The target is a DUF3137 domain-containing protein from Saprospirales: MPYSSRPIQLKNVAYELGMEYQAEDTWGLHTMLKDFKLFSRGGRRKITNLLSRKDGMLELDVRIFDYRFAVSTGKSARVFKQTVFYVQSKRLGLPQFLMKPETFFHKMGAWLGMDDIDFERYPKFSGQYLLKGDDEGYIRASFNEGVLQFFTIEKNWTMEGLNYYLILYRKNQLLLPSQIVDFYKKGMQLHQLLMAEGPG

The starting binder is a nanobody: DVQLVESGGGLVQAGGSLRLSCAASGFTVNNYYMYWGRQAPGKGREWVSGIVINTDNTAYAKSVKGRFTISRDNAKNTLYLQMNNLKPEDTALYYCARVDPYVPGGTYWGQGTQVTVSS

The site centres on a target helix carrying G137, Y138 and A141, with loops around G93, Y164 and E197 alongside. The nanobody meets it with CDR1, CDR3 and some framework. Numbering runs sequentially along each chain, not by an antibody scheme, and each round alters the parent, the best design so far. All structures and binding effects here are computed estimates that would need confirming by experiment.

## Round 1

What's the verdict on P104T, G105F and T107N? Unfavourable, with weaker predicted binding. In the parent's CDR3, P104 rests against target G93, N163 and Y164, and T107 hydrogen-bonds to target D135. Losing proline's rigidity or adding phenylalanine's bulk could disturb this loop, but the variant cannot be placed reliably, so the cause stays open.

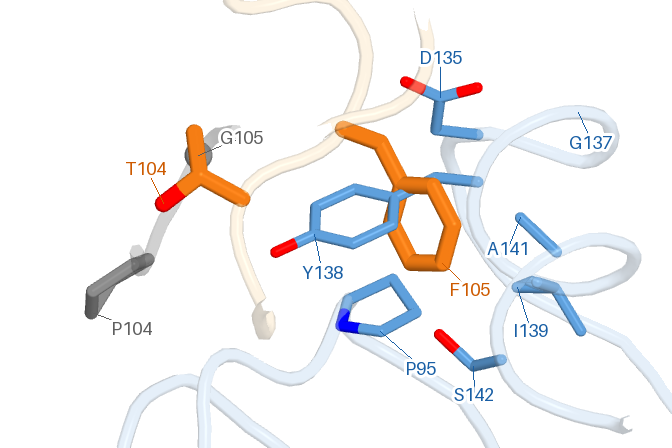
P104T and G105F on the parent's pose near target Y138 and A141, with old side chains gray, new ones orange and target residues blue. The close-ups each come from a single predicted structure, whose polar contacts are dashed; some don't hold up in repeat predictions, and the text doesn't count them.

## Round 2

Would ordering Y35H with Y102A give us a better binder? No, a far worse one is predicted. Y35 in CDR1 hydrogen-bonds to target D135, while Y102 in CDR3 lies against target E197 and bonds to the G198 backbone. Both shorter replacements may fall short of these partners.

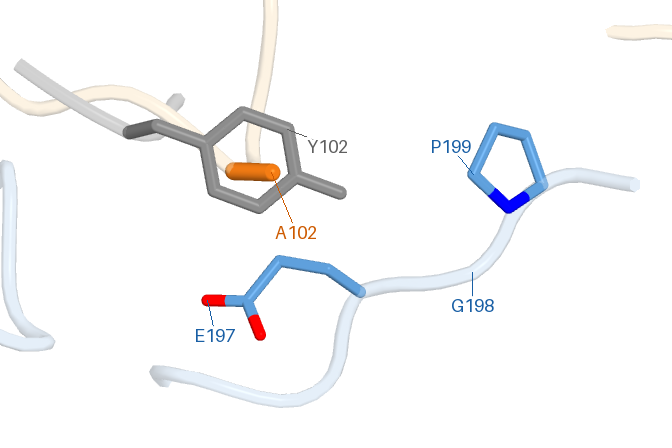
Y102A on the parent's pose, beside target E197, G198 and P199.

## Round 3

Y33V with V103S: keep or toss? Toss; modelled binding worsens sharply. Y33 in CDR1 covers target G137 and A141, small residues that leave room for a flat ring. V103 bonds to target Y138 through its backbone, which serine could also do, so the lost ring is the likelier culprit.

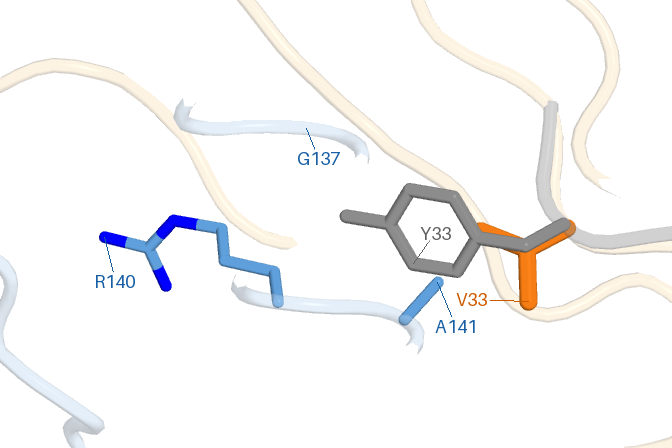
Y33V on the parent's pose, facing target G137, R140 and A141.

## Round 4

What's the verdict on N31D, P101R and P104K? Favourable: predicted binding improves, and this becomes the parent. P101 only grazes the target, whereas R101 reaches target A141 and A196 and hydrogen-bonds to the L194 backbone. D31 in CDR1 just brushes target P199, and K104 keeps only target Y164 of proline's partners. Arginine's reach plausibly outweighs the hydrogen bonds that binder Y102 and V103 lose, though the changes arrive together.

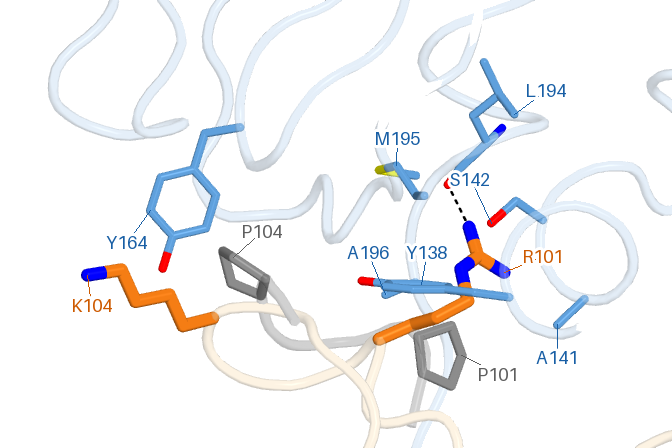
P101R and P104K among target A141, Y164, L194 and A196.

## Round 5

Would Y33V with G106D beat what we have now? No, it is expected to bind far worse. Y33 again gives up its ring against target A141. G106 bonds through its backbone to target Y138, an approach that may be too close to admit aspartate. Either change could be responsible.

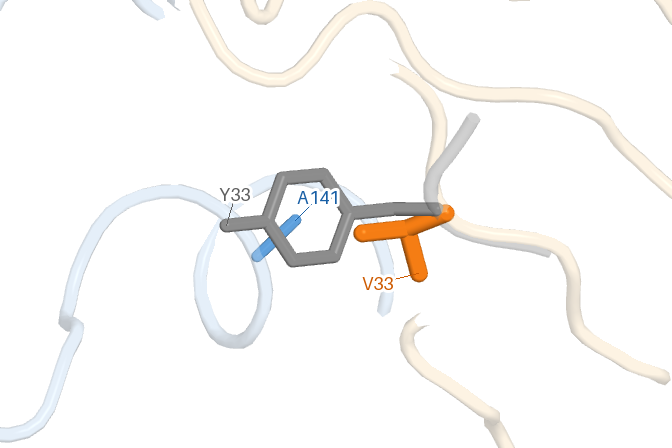
Y33V on the parent's pose, next to target A141.

## Round 6

R101N: keep or toss? Toss; computed binding falls steeply. This lone change shows that R101 matters. Asparagine can donate hydrogen bonds too, but is probably too short to reach the target's L194 backbone while lying along A141 and A196.

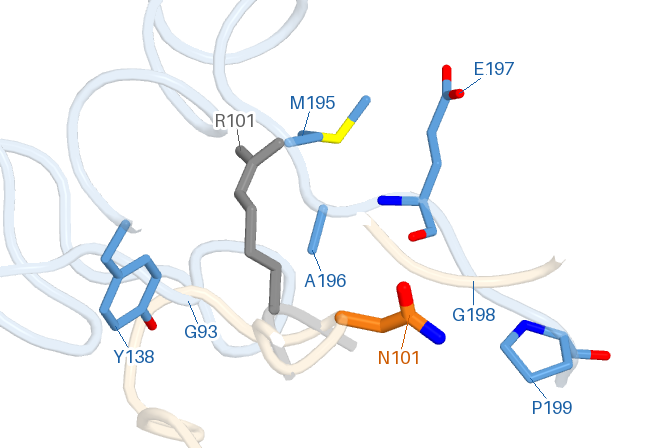
R101N on the parent's pose, near target Y138, M195 and A196.

## Round 7

What's the verdict on I53P? Favourable: binding is predicted to improve, and P53 is carried forward. Neither residue at this CDR2 position makes lasting contact with the target, so contacts do not explain the gain. Proline might steady the loop.

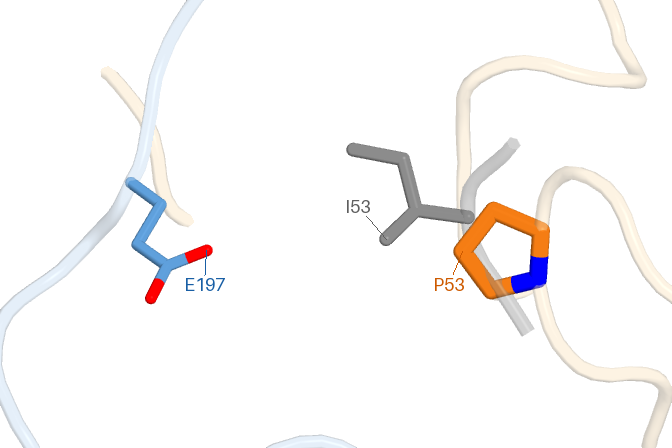
I53P, shown with target E197.

## Round 8

Would ordering N57D with V99L get us a better binder? No, a much poorer one, by prediction. N57 in CDR2 hydrogen-bonds to target R121, and V99 in CDR3 nestles against target Y138 and A141. Aspartate ought to suit an arginine, so suspicion leans toward leucine crowding the helix, although no dependable model of the complex confirms it.

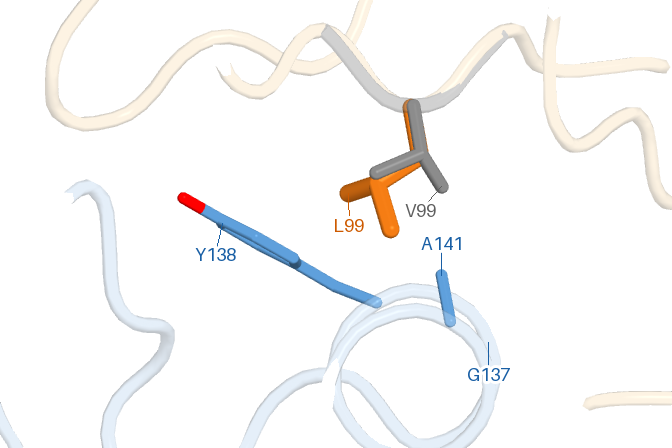
V99L on the parent's pose, against target G137, Y138 and A141.

## Round 9

D100K, G105N and T107V: keep or toss? Toss; predicted binding is far weaker. D100 and G105 only skim the target, but T107 hydrogen-bonds to target D135, and valine mimics threonine's shape without its hydroxyl. Reversing a charge and replacing a glycine could also reshape CDR3.

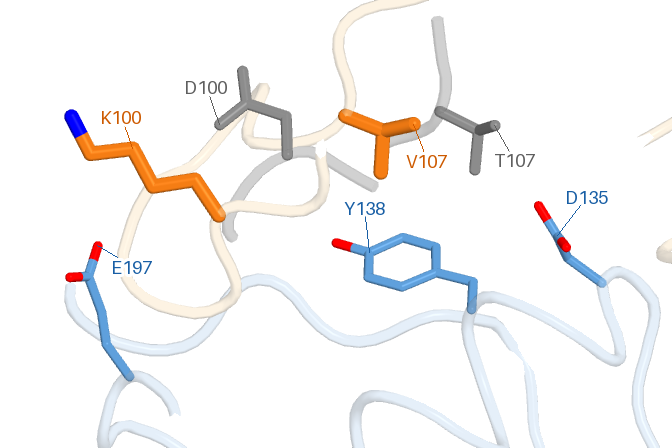
T107V and D100K with target D135, Y138 and E197.

## Round 10

What's the verdict on Y33T with G106A? Unfavourable, with much weaker modelled binding. Threonine probably cannot cover target G137 and A141 as Y33 does, and even a methyl group may disturb G106's backbone bond to target Y138. We cannot separate the two effects.

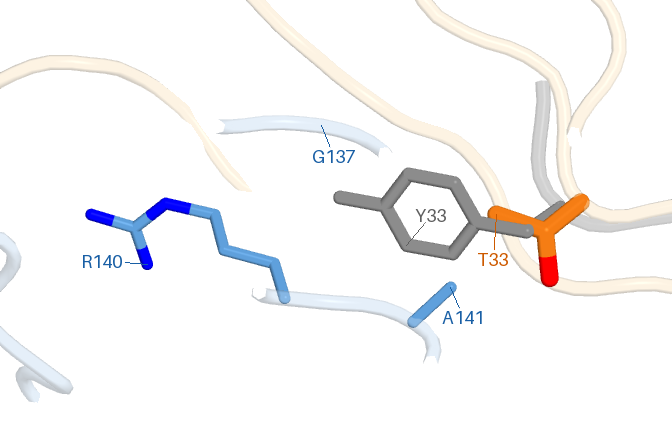
Y33T opposite target G137, R140 and A141.

## Round 11

Would V99L, D100Y and K104L improve on the parent? No, we expect a far worse binder. D100 and K104 hardly meet the target here, so their replacements may trade away charge for little packing in return. Leucine again displaces V99 beside target Y138 and A141, a recurring suspect without being tested alone.

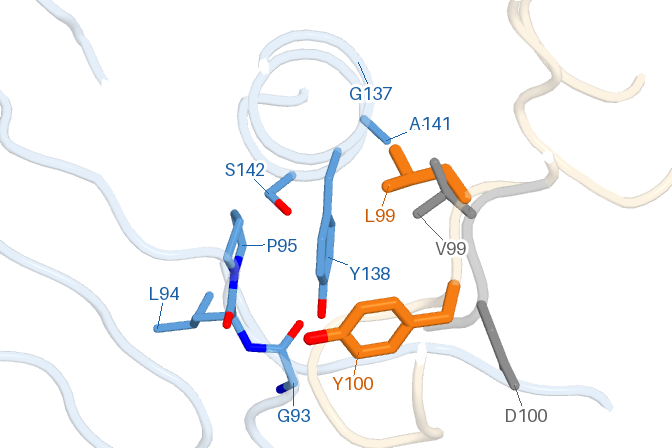
V99L and D100Y on the parent's pose, near target G93, Y138 and A141.

## Round 12

Y33F with V99D: keep or toss? Toss; computed binding worsens greatly. Phenylalanine retains the ring that covers target G137 and A141, losing just the hydroxyl. Aspartate puts a charge where valine sits against target Y138 and A141, which looks costlier, though that does not clear Y33F.

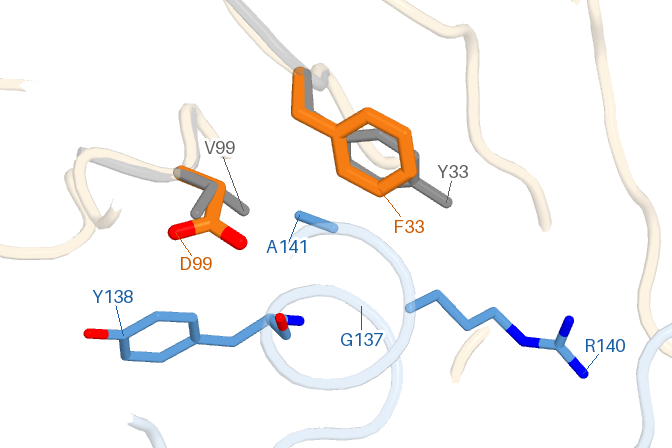
Y33F and V99D on the parent's pose, by target G137, Y138 and A141.

## Round 13

What's the verdict on Y102W with V103E? Favourable: predicted binding improves, giving a new parent. W102 stays against target G198 and P199 but leaves E197. Where V103 merely brushes target K90, E103 forms a backbone-to-backbone hydrogen bond with target G93.

Elsewhere, binder R101 swaps a backbone bond at target M195 for one at L92 and settles against S142. Binder K65 draws against target E120, while N57 loses target R121. The gain may come from this wider resettling.

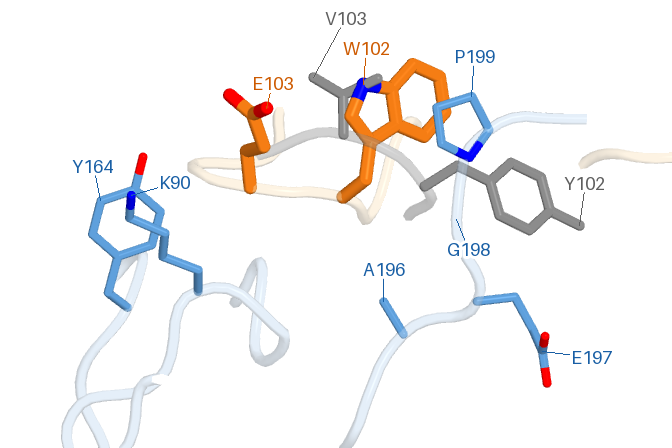
Y102W and V103E with target K90, Y164, G198 and P199.

## Round 14

Would ordering W102Y with G105H give us a better binder? Yes, a better one is predicted, and it becomes the parent. The restored Y102 lies along target A196 through P199 and bonds to the E197 backbone. Where glycine makes only glancing contact, H105 fits against target G93, N163 and Y164 and hydrogen-bonds to N163.

Framework K62 also gains a salt bridge to target D118. Together these seem to outweigh binder E103 and K104 releasing target G93 and Y164.

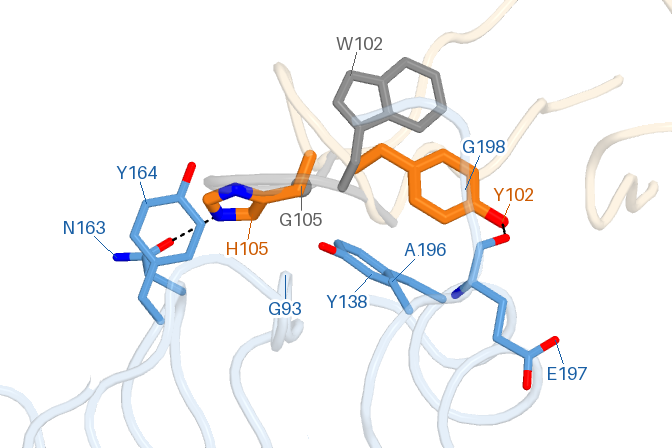
W102Y and G105H among target G93, N163, Y164 and E197.

## Round 15

H105T: keep or toss? Toss; modelled binding drops heavily. Threonine still touches target G93 but loses N163 and Y164, the binder shifts, and its K62 salt bridge breaks. Histidine apparently offers a reach and a polar ring that threonine cannot match.

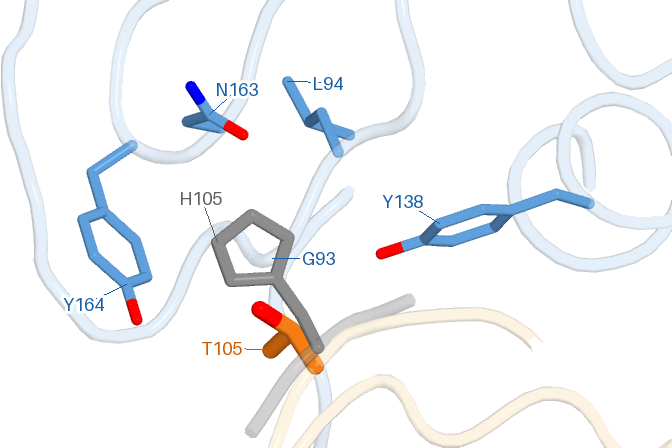
H105T beside target G93, N163 and Y164.

## Round 16

What's the verdict on E103D? Unfavourable, with far weaker predicted binding. E103 scarcely touches target Y164, and aspartate keeps its charge while being one carbon shorter. Yet the variant finds no convincing placement, and the contacts do not explain why.

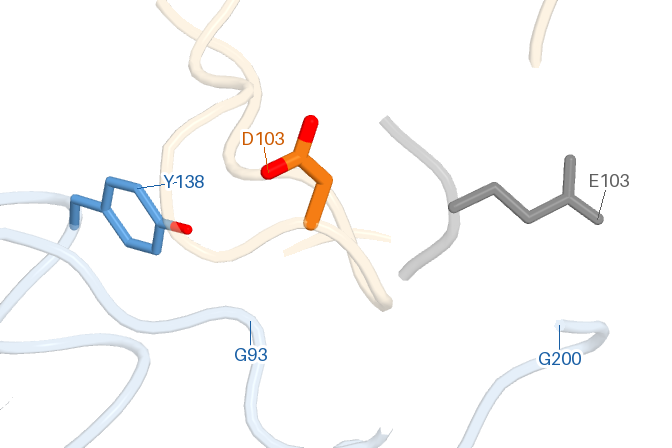
E103D on the parent's pose, with target G93, Y138 and G200.

## What the target wants

The best design comes from round 14, carries N31D, I53P, P101R, V103E, P104K and G105H, and is predicted to bind far better than the start: DVQLVESGGGLVQAGGSLRLSCAASGFTVNDYYMYWGRQAPGKGREWVSGIVPNTDNTAYAKSVKGRFTISRDNAKNTLYLQMNNLKPEDTALYYCARVDRYEKHGTYWGQGTQVTVSS

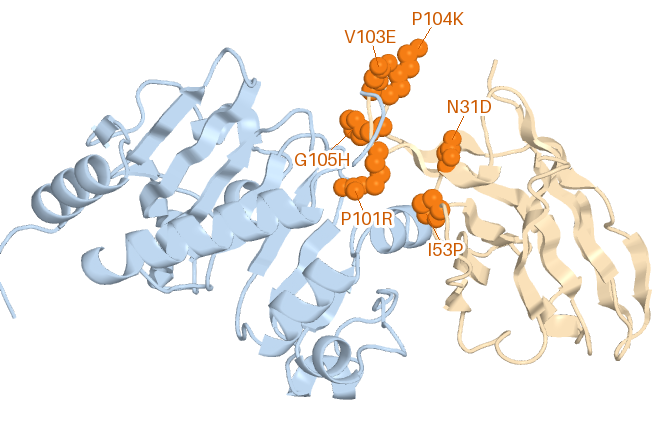
The final complex, target pale blue and binder pale orange, with side chains that differ from the start as orange spheres.

The predictions favour covering the target helix with the binder's aromatic Y33, Y35 and W47 and compact V99, while Y35 and T107 offer hydroxyls to target D135. For the neighbouring target loops, they favour a long hydrogen-bond donor at binder position 101, an aromatic at 102 and a polar ring at 105, with R101 and H105 each supported by a single-change comparison. Framework K62 and K65 supply positive charge opposite target D118 and E120.

They disfavour shortening R101, E103 or H105. Less certainly, since these changes come in company, they also disfavour removing the ring at 33, enlarging or charging 99, adding a side chain at 106 and replacing T107.